The target is the ATP synthase epsilon chain from Bacillota.

Target sequence: MSSFELKIIAINKIFYEGQSKQLILPSTDGSMGILAHHEDAVIAVSVGELRIQTAEDKWIIAVTGAGHIQISNNKVVMIVDTVELPEEIDEQRALEAKERAEEQMRQDQSTYEYYMSKANLARAMERLKIKKKYTSGL

Starting nanobody, numbered sequentially along its chain: DVQLVESGGGLVQPGGSLRLSCAASESIFKGNVMAWYRQGPGEQRELVAVIFTDGFALYADSVKGRFTISRDNAKNMVYLLMSNLRPEDTAVYYCNRVFGGPWGQGTQVTVSS

Every structure and every effect on binding described here is a computed prediction, not a measurement.

Scoring the first candidate, V50P with F52M and F56G in CDR2, suggests essentially unchanged binding. The starting nanobody has no reliably placed complex. In the candidate, binder Pro50 rests on target Ile79, Met52 lies against target His68, Ile69, Gln70 and Ile79, and Gly56 makes no lasting contact. These contacts bring no clear gain, so the starting design remains the parent sequence.

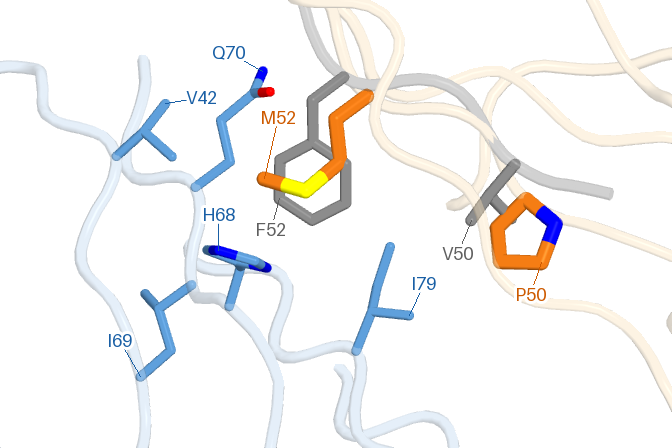
F52M and V50P near target His68, Gln70 and Ile79, with old side chains in gray, new ones in orange and target residues in blue. Only one of the repeated predictions is pictured each time, with dashes for its possible hydrogen bonds; the text counts only contacts that most of the models share.

What is modeled next is the CDR3 swap F99I, and it appears to leave binding about the same. The branched, nonpolar isoleucine meets target Val77, a chemically reasonable partner, but the swap is not kept.

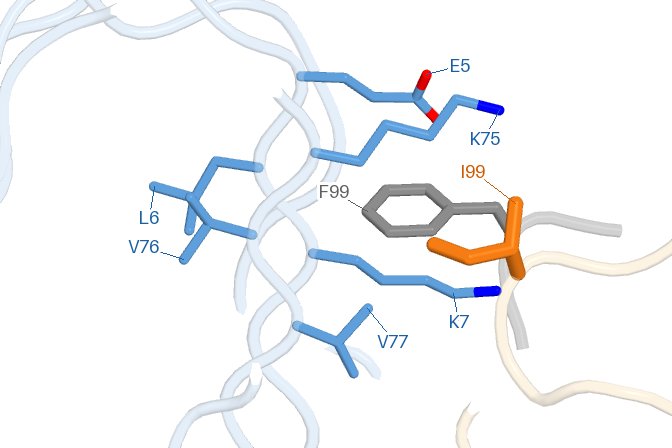
F99I beside target Lys7, Lys75 and Val77.

For the candidate combining D54N and F56W in CDR2 with V98L in CDR3, predicted affinity falls. The swaps remove a negative charge and enlarge two nonpolar side chains. With no dependable binding geometry before or after, contacts cannot explain the loss.

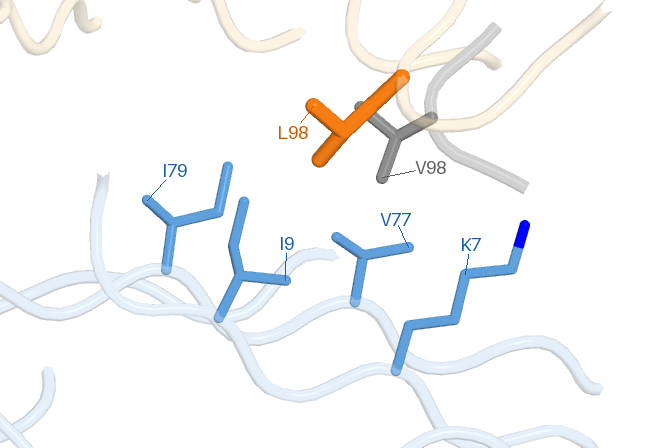
V98L near target Lys7, Ile9 and Val77.

Scoring F52W together with F99I suggests poorer binding, and the complex remains uncertain. Since F99I alone is roughly neutral, suspicion falls on the bulky tryptophan at binder position 52, or on its combination with Ile99.

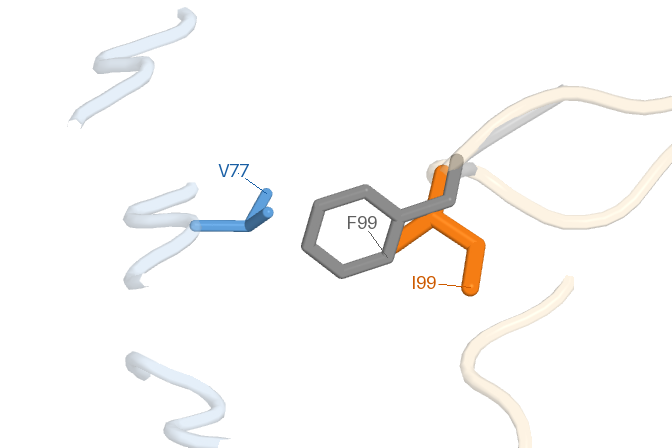
F99I near target Val77, with the old binder superimposed on the new pose.

Modeled as a set, F52Y, R97Y and F99N appear to impair binding. Position 52 stays aromatic, while CDR3 gives up a positive charge and trades a nonpolar side chain for a polar one. Again no trustworthy arrangement emerges, and the loss cannot be assigned to one swap.

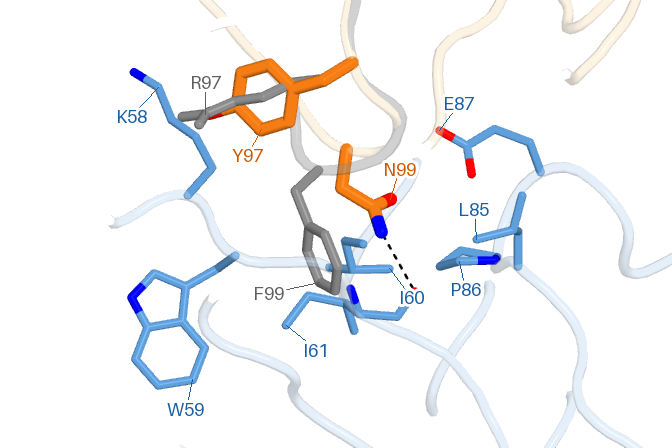
F99N and R97Y near target Trp59, Ile60 and Leu85, with the old binder superimposed on the new pose.

For the F52L candidate, predicted affinity rises sharply. The nanobody now takes a defined position, with Leu52 against His68, Gln70 and Ile79 on the target's strands. Leucine keeps the nonpolar character of phenylalanine in a smaller shape, and probably fits this surface better than a rigid ring does. This candidate becomes the parent sequence.

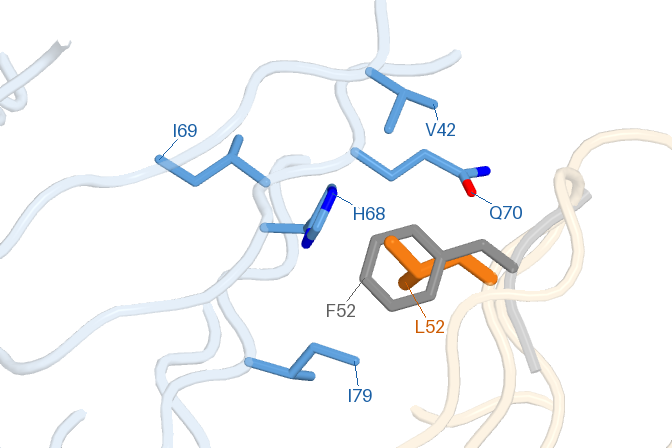
F52L beside target His68, Gln70 and Ile79.

Scoring L58N in CDR2 suggests weaker binding than that of the new parent sequence. Binder Leu58 covers target Ile9, Ala10 and Ile79, whereas asparagine retains only Ile79. A polar amide is likely a poor partner for this hydrophobic patch, and a new contact between the binder's framework Leu47 and target Ile9 does not compensate.

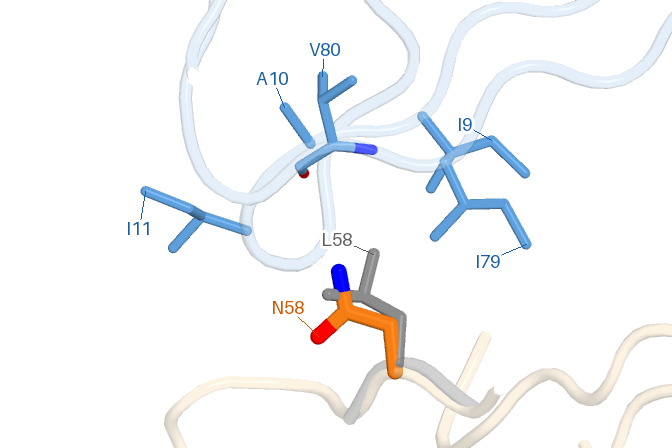
L58N near target Ile9, Ala10 and Ile79.

What is modeled in this case is V98A, and it appears to reduce binding. Binder Val98 sits against target Lys7 and Val77 and makes a backbone hydrogen bond to Lys7. Alanine keeps the bond but loses the packing, which suggests that a methyl group is too short here. Binder Asp54 also parts from target Val42.

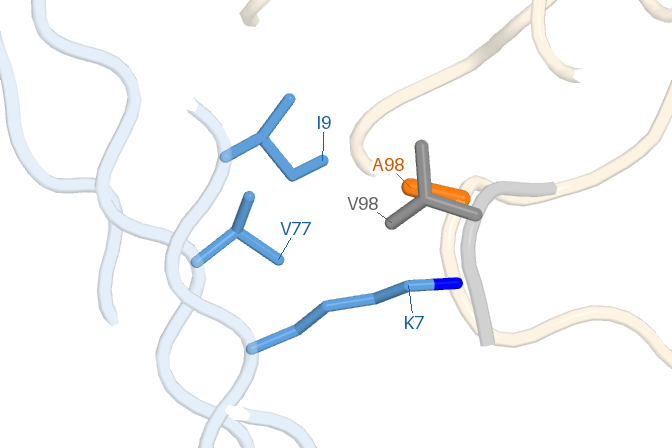
V98A near target Lys7, Ile9 and Val77.

For the candidate carrying F56L and Y59N in CDR2, computed affinity rises. Binder Phe56 contacts target His68 and Ile79, Leu56 keeps only His68, and position 59 merely grazes target Ile11 either way.

The gain may come from a small reseating of the nanobody. Framework Leu47 reaches target Ile9, and framework Asp61 forms a backbone-to-backbone hydrogen bond with the target's loop residue Ile11, while binder Leu52 and Asp54 release His68 and Val42, respectively. Both swaps enter the parent sequence.

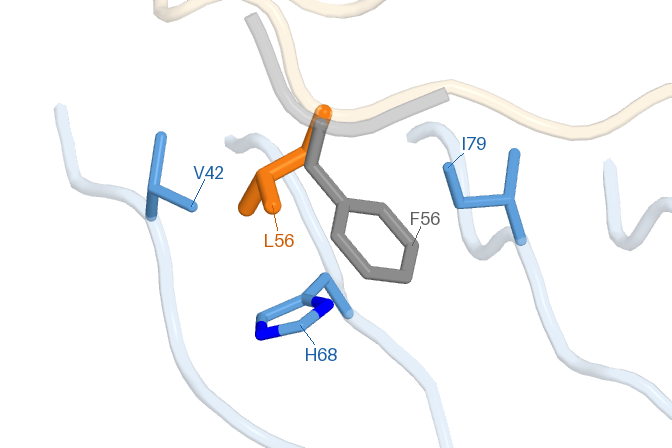
F56L near target Val42, His68 and Ile79.

Scoring G31S in CDR1 together with L58W suggests much poorer binding. The backbone hydrogen bond from binder Gly31 to target Gln70 disappears, and serine only brushes Gln70 and Ser72. Leu58 spans target Ile9, Ala10, Ile11 and Ile79, but tryptophan holds Ile9 alone.

The nanobody shifts, losing the bond from Asp61 to target Ile11 and the packing of Val98 on target Lys7. Added bulk at either position could be responsible.

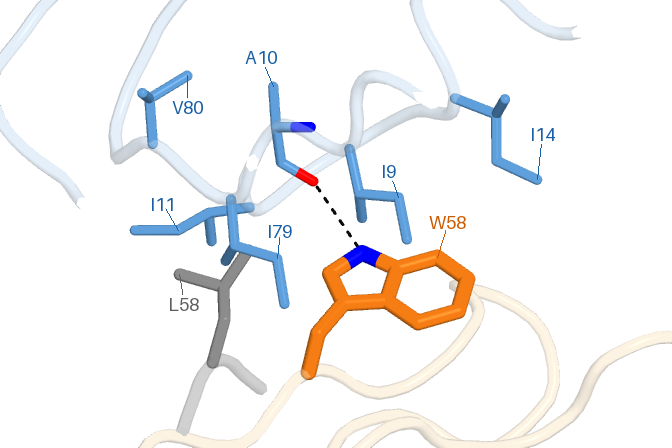
L58W near target Ile9, Ala10, Ile11 and Ile79.

The reversion N59Y, when modeled, appears to impair binding severely. Neither side chain does more than skim target Ile11, yet with tyrosine, binder Leu47 loses target Ile9 and Leu58 loses both Ile9 and Ala10. Binder Val98 picks up Ile9, to little avail. Tyrosine seems to disturb its neighbors' packing, which implies that removing it contributed to the earlier gain.

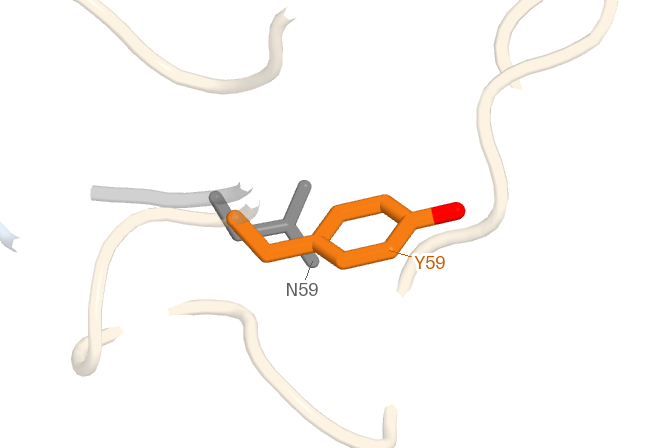
N59Y, with no target residue close enough to be drawn.

For the L52A candidate, predicted affinity falls steeply. Leucine presses on target Gln70 and Ile79, which alanine scarcely reaches, so the position seems to need a side chain long enough to fill the gap. Binder Val98 gains contact with target Ile9, but Arg97 comes near target Lys75, a potentially repulsive pairing of positive charges.

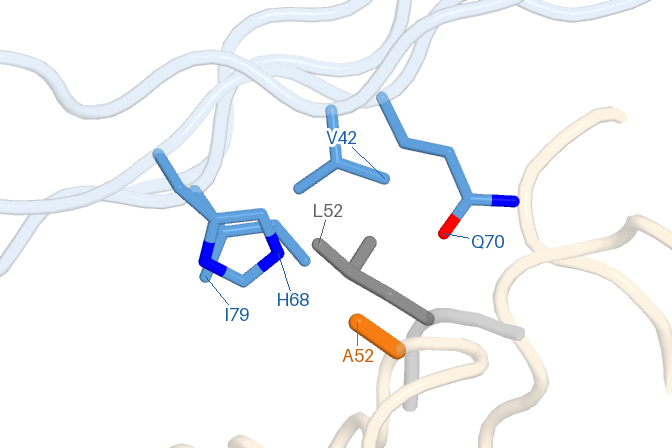
L52A near target Gln70 and Ile79.

Scoring N32G in CDR1 suggests far weaker binding. Binder Asn32 has only a glancing contact with target Gln70, and glycine has no steady one. So small a change in contacts does not explain the result, although glycine may make the loop too flexible.

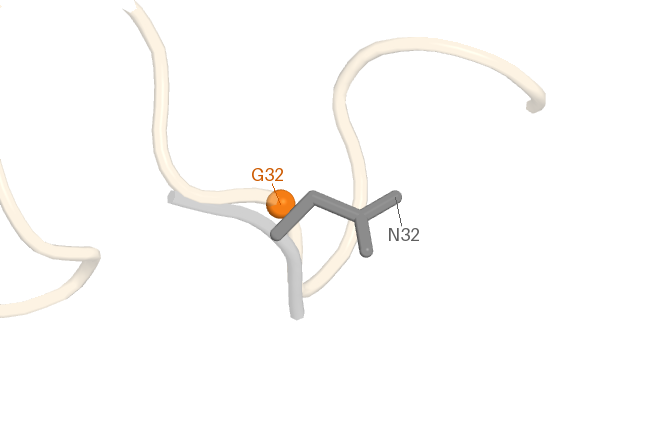
N32G, with no target residue near enough to be shown.

What is modeled here is A57F with N59L and V98E, and the combination appears to enhance binding. Binder positions 57 and 59 stay at the margins of target Ile79 and Ile11, respectively. Glu98 preserves valine's packing on target Lys7 and Val77 and replaces the backbone hydrogen bond with a salt bridge to Lys7.

Framework Tyr37 also gains a hydrogen bond to that lysine, while binder Phe99 loses target Val76. Charge pairing is a plausible source of the gain, though no candidate isolates it. All three swaps pass into the parent sequence.

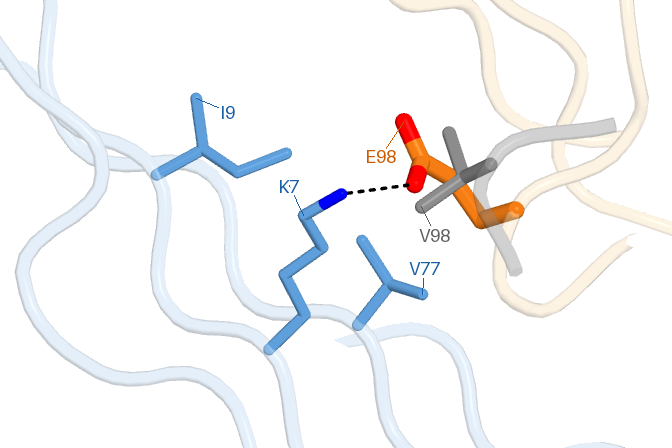
V98E beside target Lys7, Ile9 and Val77.

For the candidate with L52G, F57G and E98D, computed affinity drops greatly, and the complex is no longer reliably placed. Glycine removes the side chain that meets target Gln70 and Ile79 from position 52, as well as the peripheral ring at 57. Aspartate keeps its charge but has less reach toward target Lys7. Given the L52A result, L52G might suffice to cause the loss, so aspartate cannot be judged separately.

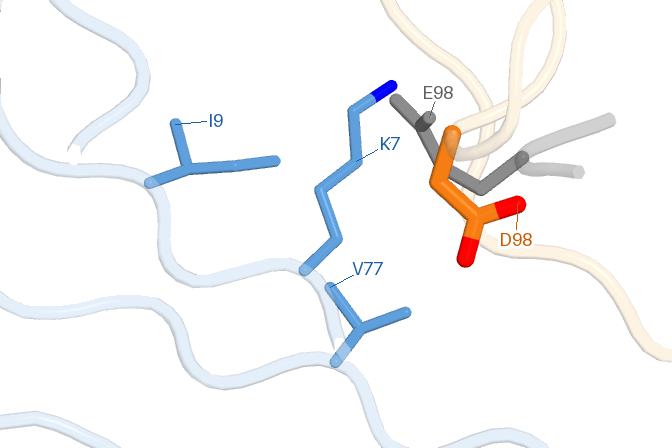
E98D near target Lys7, Ile9 and Val77.

Scoring V33I in CDR1 suggests much weaker binding. Binder Val33 nestles against target Gln70 and Val77, but with isoleucine no dependable complex is found. The swap adds just one methylene group, which hints at a tight space with little room to spare.

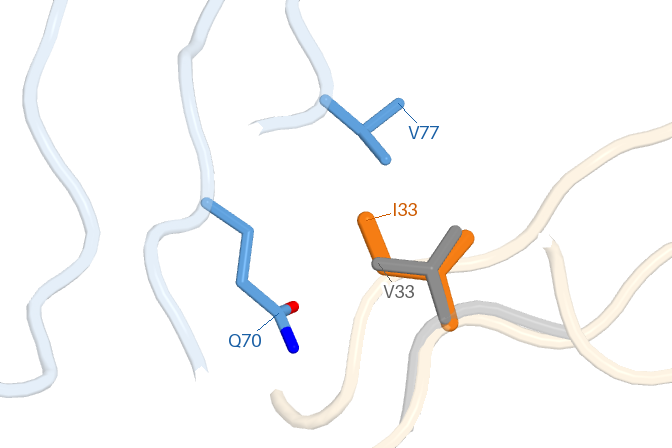
V33I beside target Gln70 and Val77.

Modeled together, L58R and E98M appear to impair binding greatly. Binder Leu58 covers target Ile9, Ala10, Ile11, Ile79 and Val80. Arginine keeps only Ile79 and forms a salt bridge with target Asp81. Met98 lies on target Ile9 and Val77 and makes a backbone hydrogen bond to Lys7, but cannot pair with its charge.

Also lost are the binder's hydrogen bonds from Tyr37 to Lys7 and from Asp61 to Ile11, and the contact of Val50 with Ile9. The new salt bridge apparently cannot repay these combined losses.

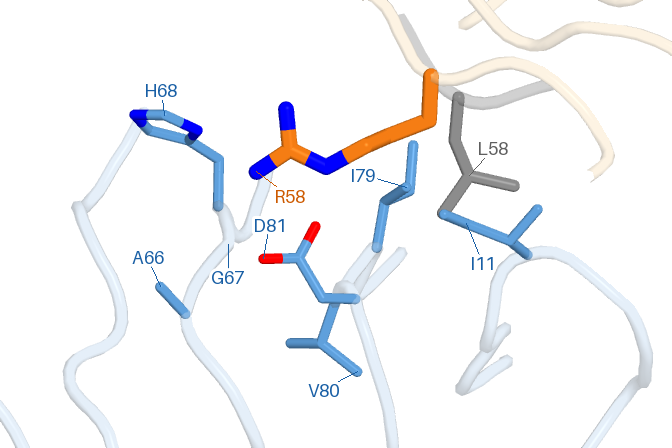
L58R near target Ile11, Ile79, Val80 and Asp81.

For the candidate combining V33N, L56F and E98I, predicted affinity falls a long way, and the binding geometry becomes uncertain. Asparagine puts a polar group where valine meets target Gln70 and Val77, phenylalanine restores a ring where leucine meets target His68, and isoleucine removes the charge that pairs with target Lys7. Any of these could contribute.

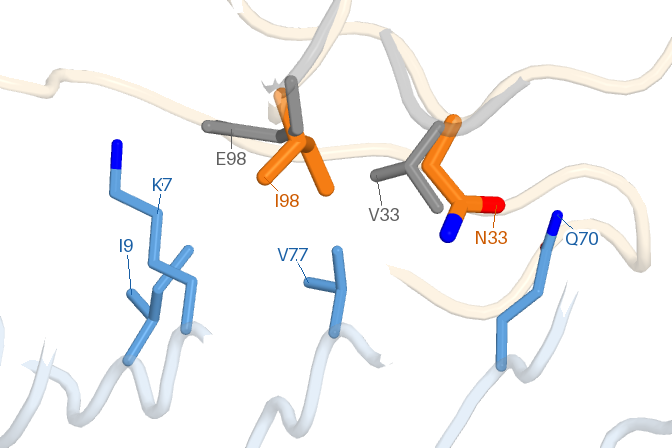
E98I and V33N near target Lys7, Gln70 and Val77, with the variant superimposed on the earlier design's pose.

The best design overall carries F52L, F56L, A57F, Y59L and V98E. It has a confidently modeled interface and is predicted to bind far better than the starting nanobody.

Final sequence: DVQLVESGGGLVQPGGSLRLSCAASESIFKGNVMAWYRQGPGEQRELVAVILTDGLFLLADSVKGRFTISRDNAKNMVYLLMSNLRPEDTAVYYCNREFGGPWGQGTQVTVSS

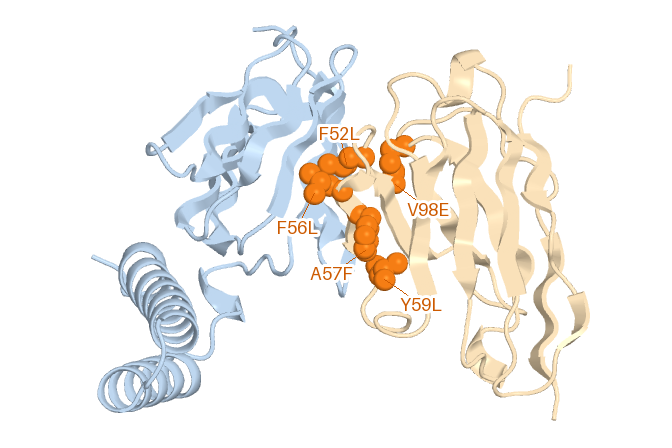
The whole final complex, with the target in pale blue, the binder in pale orange and side chains that differ from the start as orange spheres.

The predictions favor a binder that covers this target's strands with medium-sized aliphatic side chains. The clearest preferences are leucine at 52 against target Gln70 and Ile79, leucine at 58 over the patch around target Ile9 and Ile79, and valine at 33 against target Gln70 and Val77. Binder Leu47, Val50 and Leu56 extend this packing, and Phe99 lies across target Glu5, Leu6, Lys7, Lys75 and Val77.

Polar contacts complete the modeled interface. Position 98 appears to need enough length to pack on target Lys7 and Val77, and glutamate adds a salt bridge to the lysine, supported by a hydrogen bond from binder Tyr37. Binder Gly31 hydrogen-bonds through its backbone to target Gln70 and Ser72, Thr53 bonds to Gln70, and Asp61 pairs with the backbone of Ile11.

The predictions disfavor aromatic or very small residues at 52, alanine at 98 and even slight enlargement at 33. They also argue against asparagine at 58 and, less directly, tryptophan or arginine there. Tyrosine at 59 and glycine at 32 are best avoided too, although both positions lie at the very edge of the interface.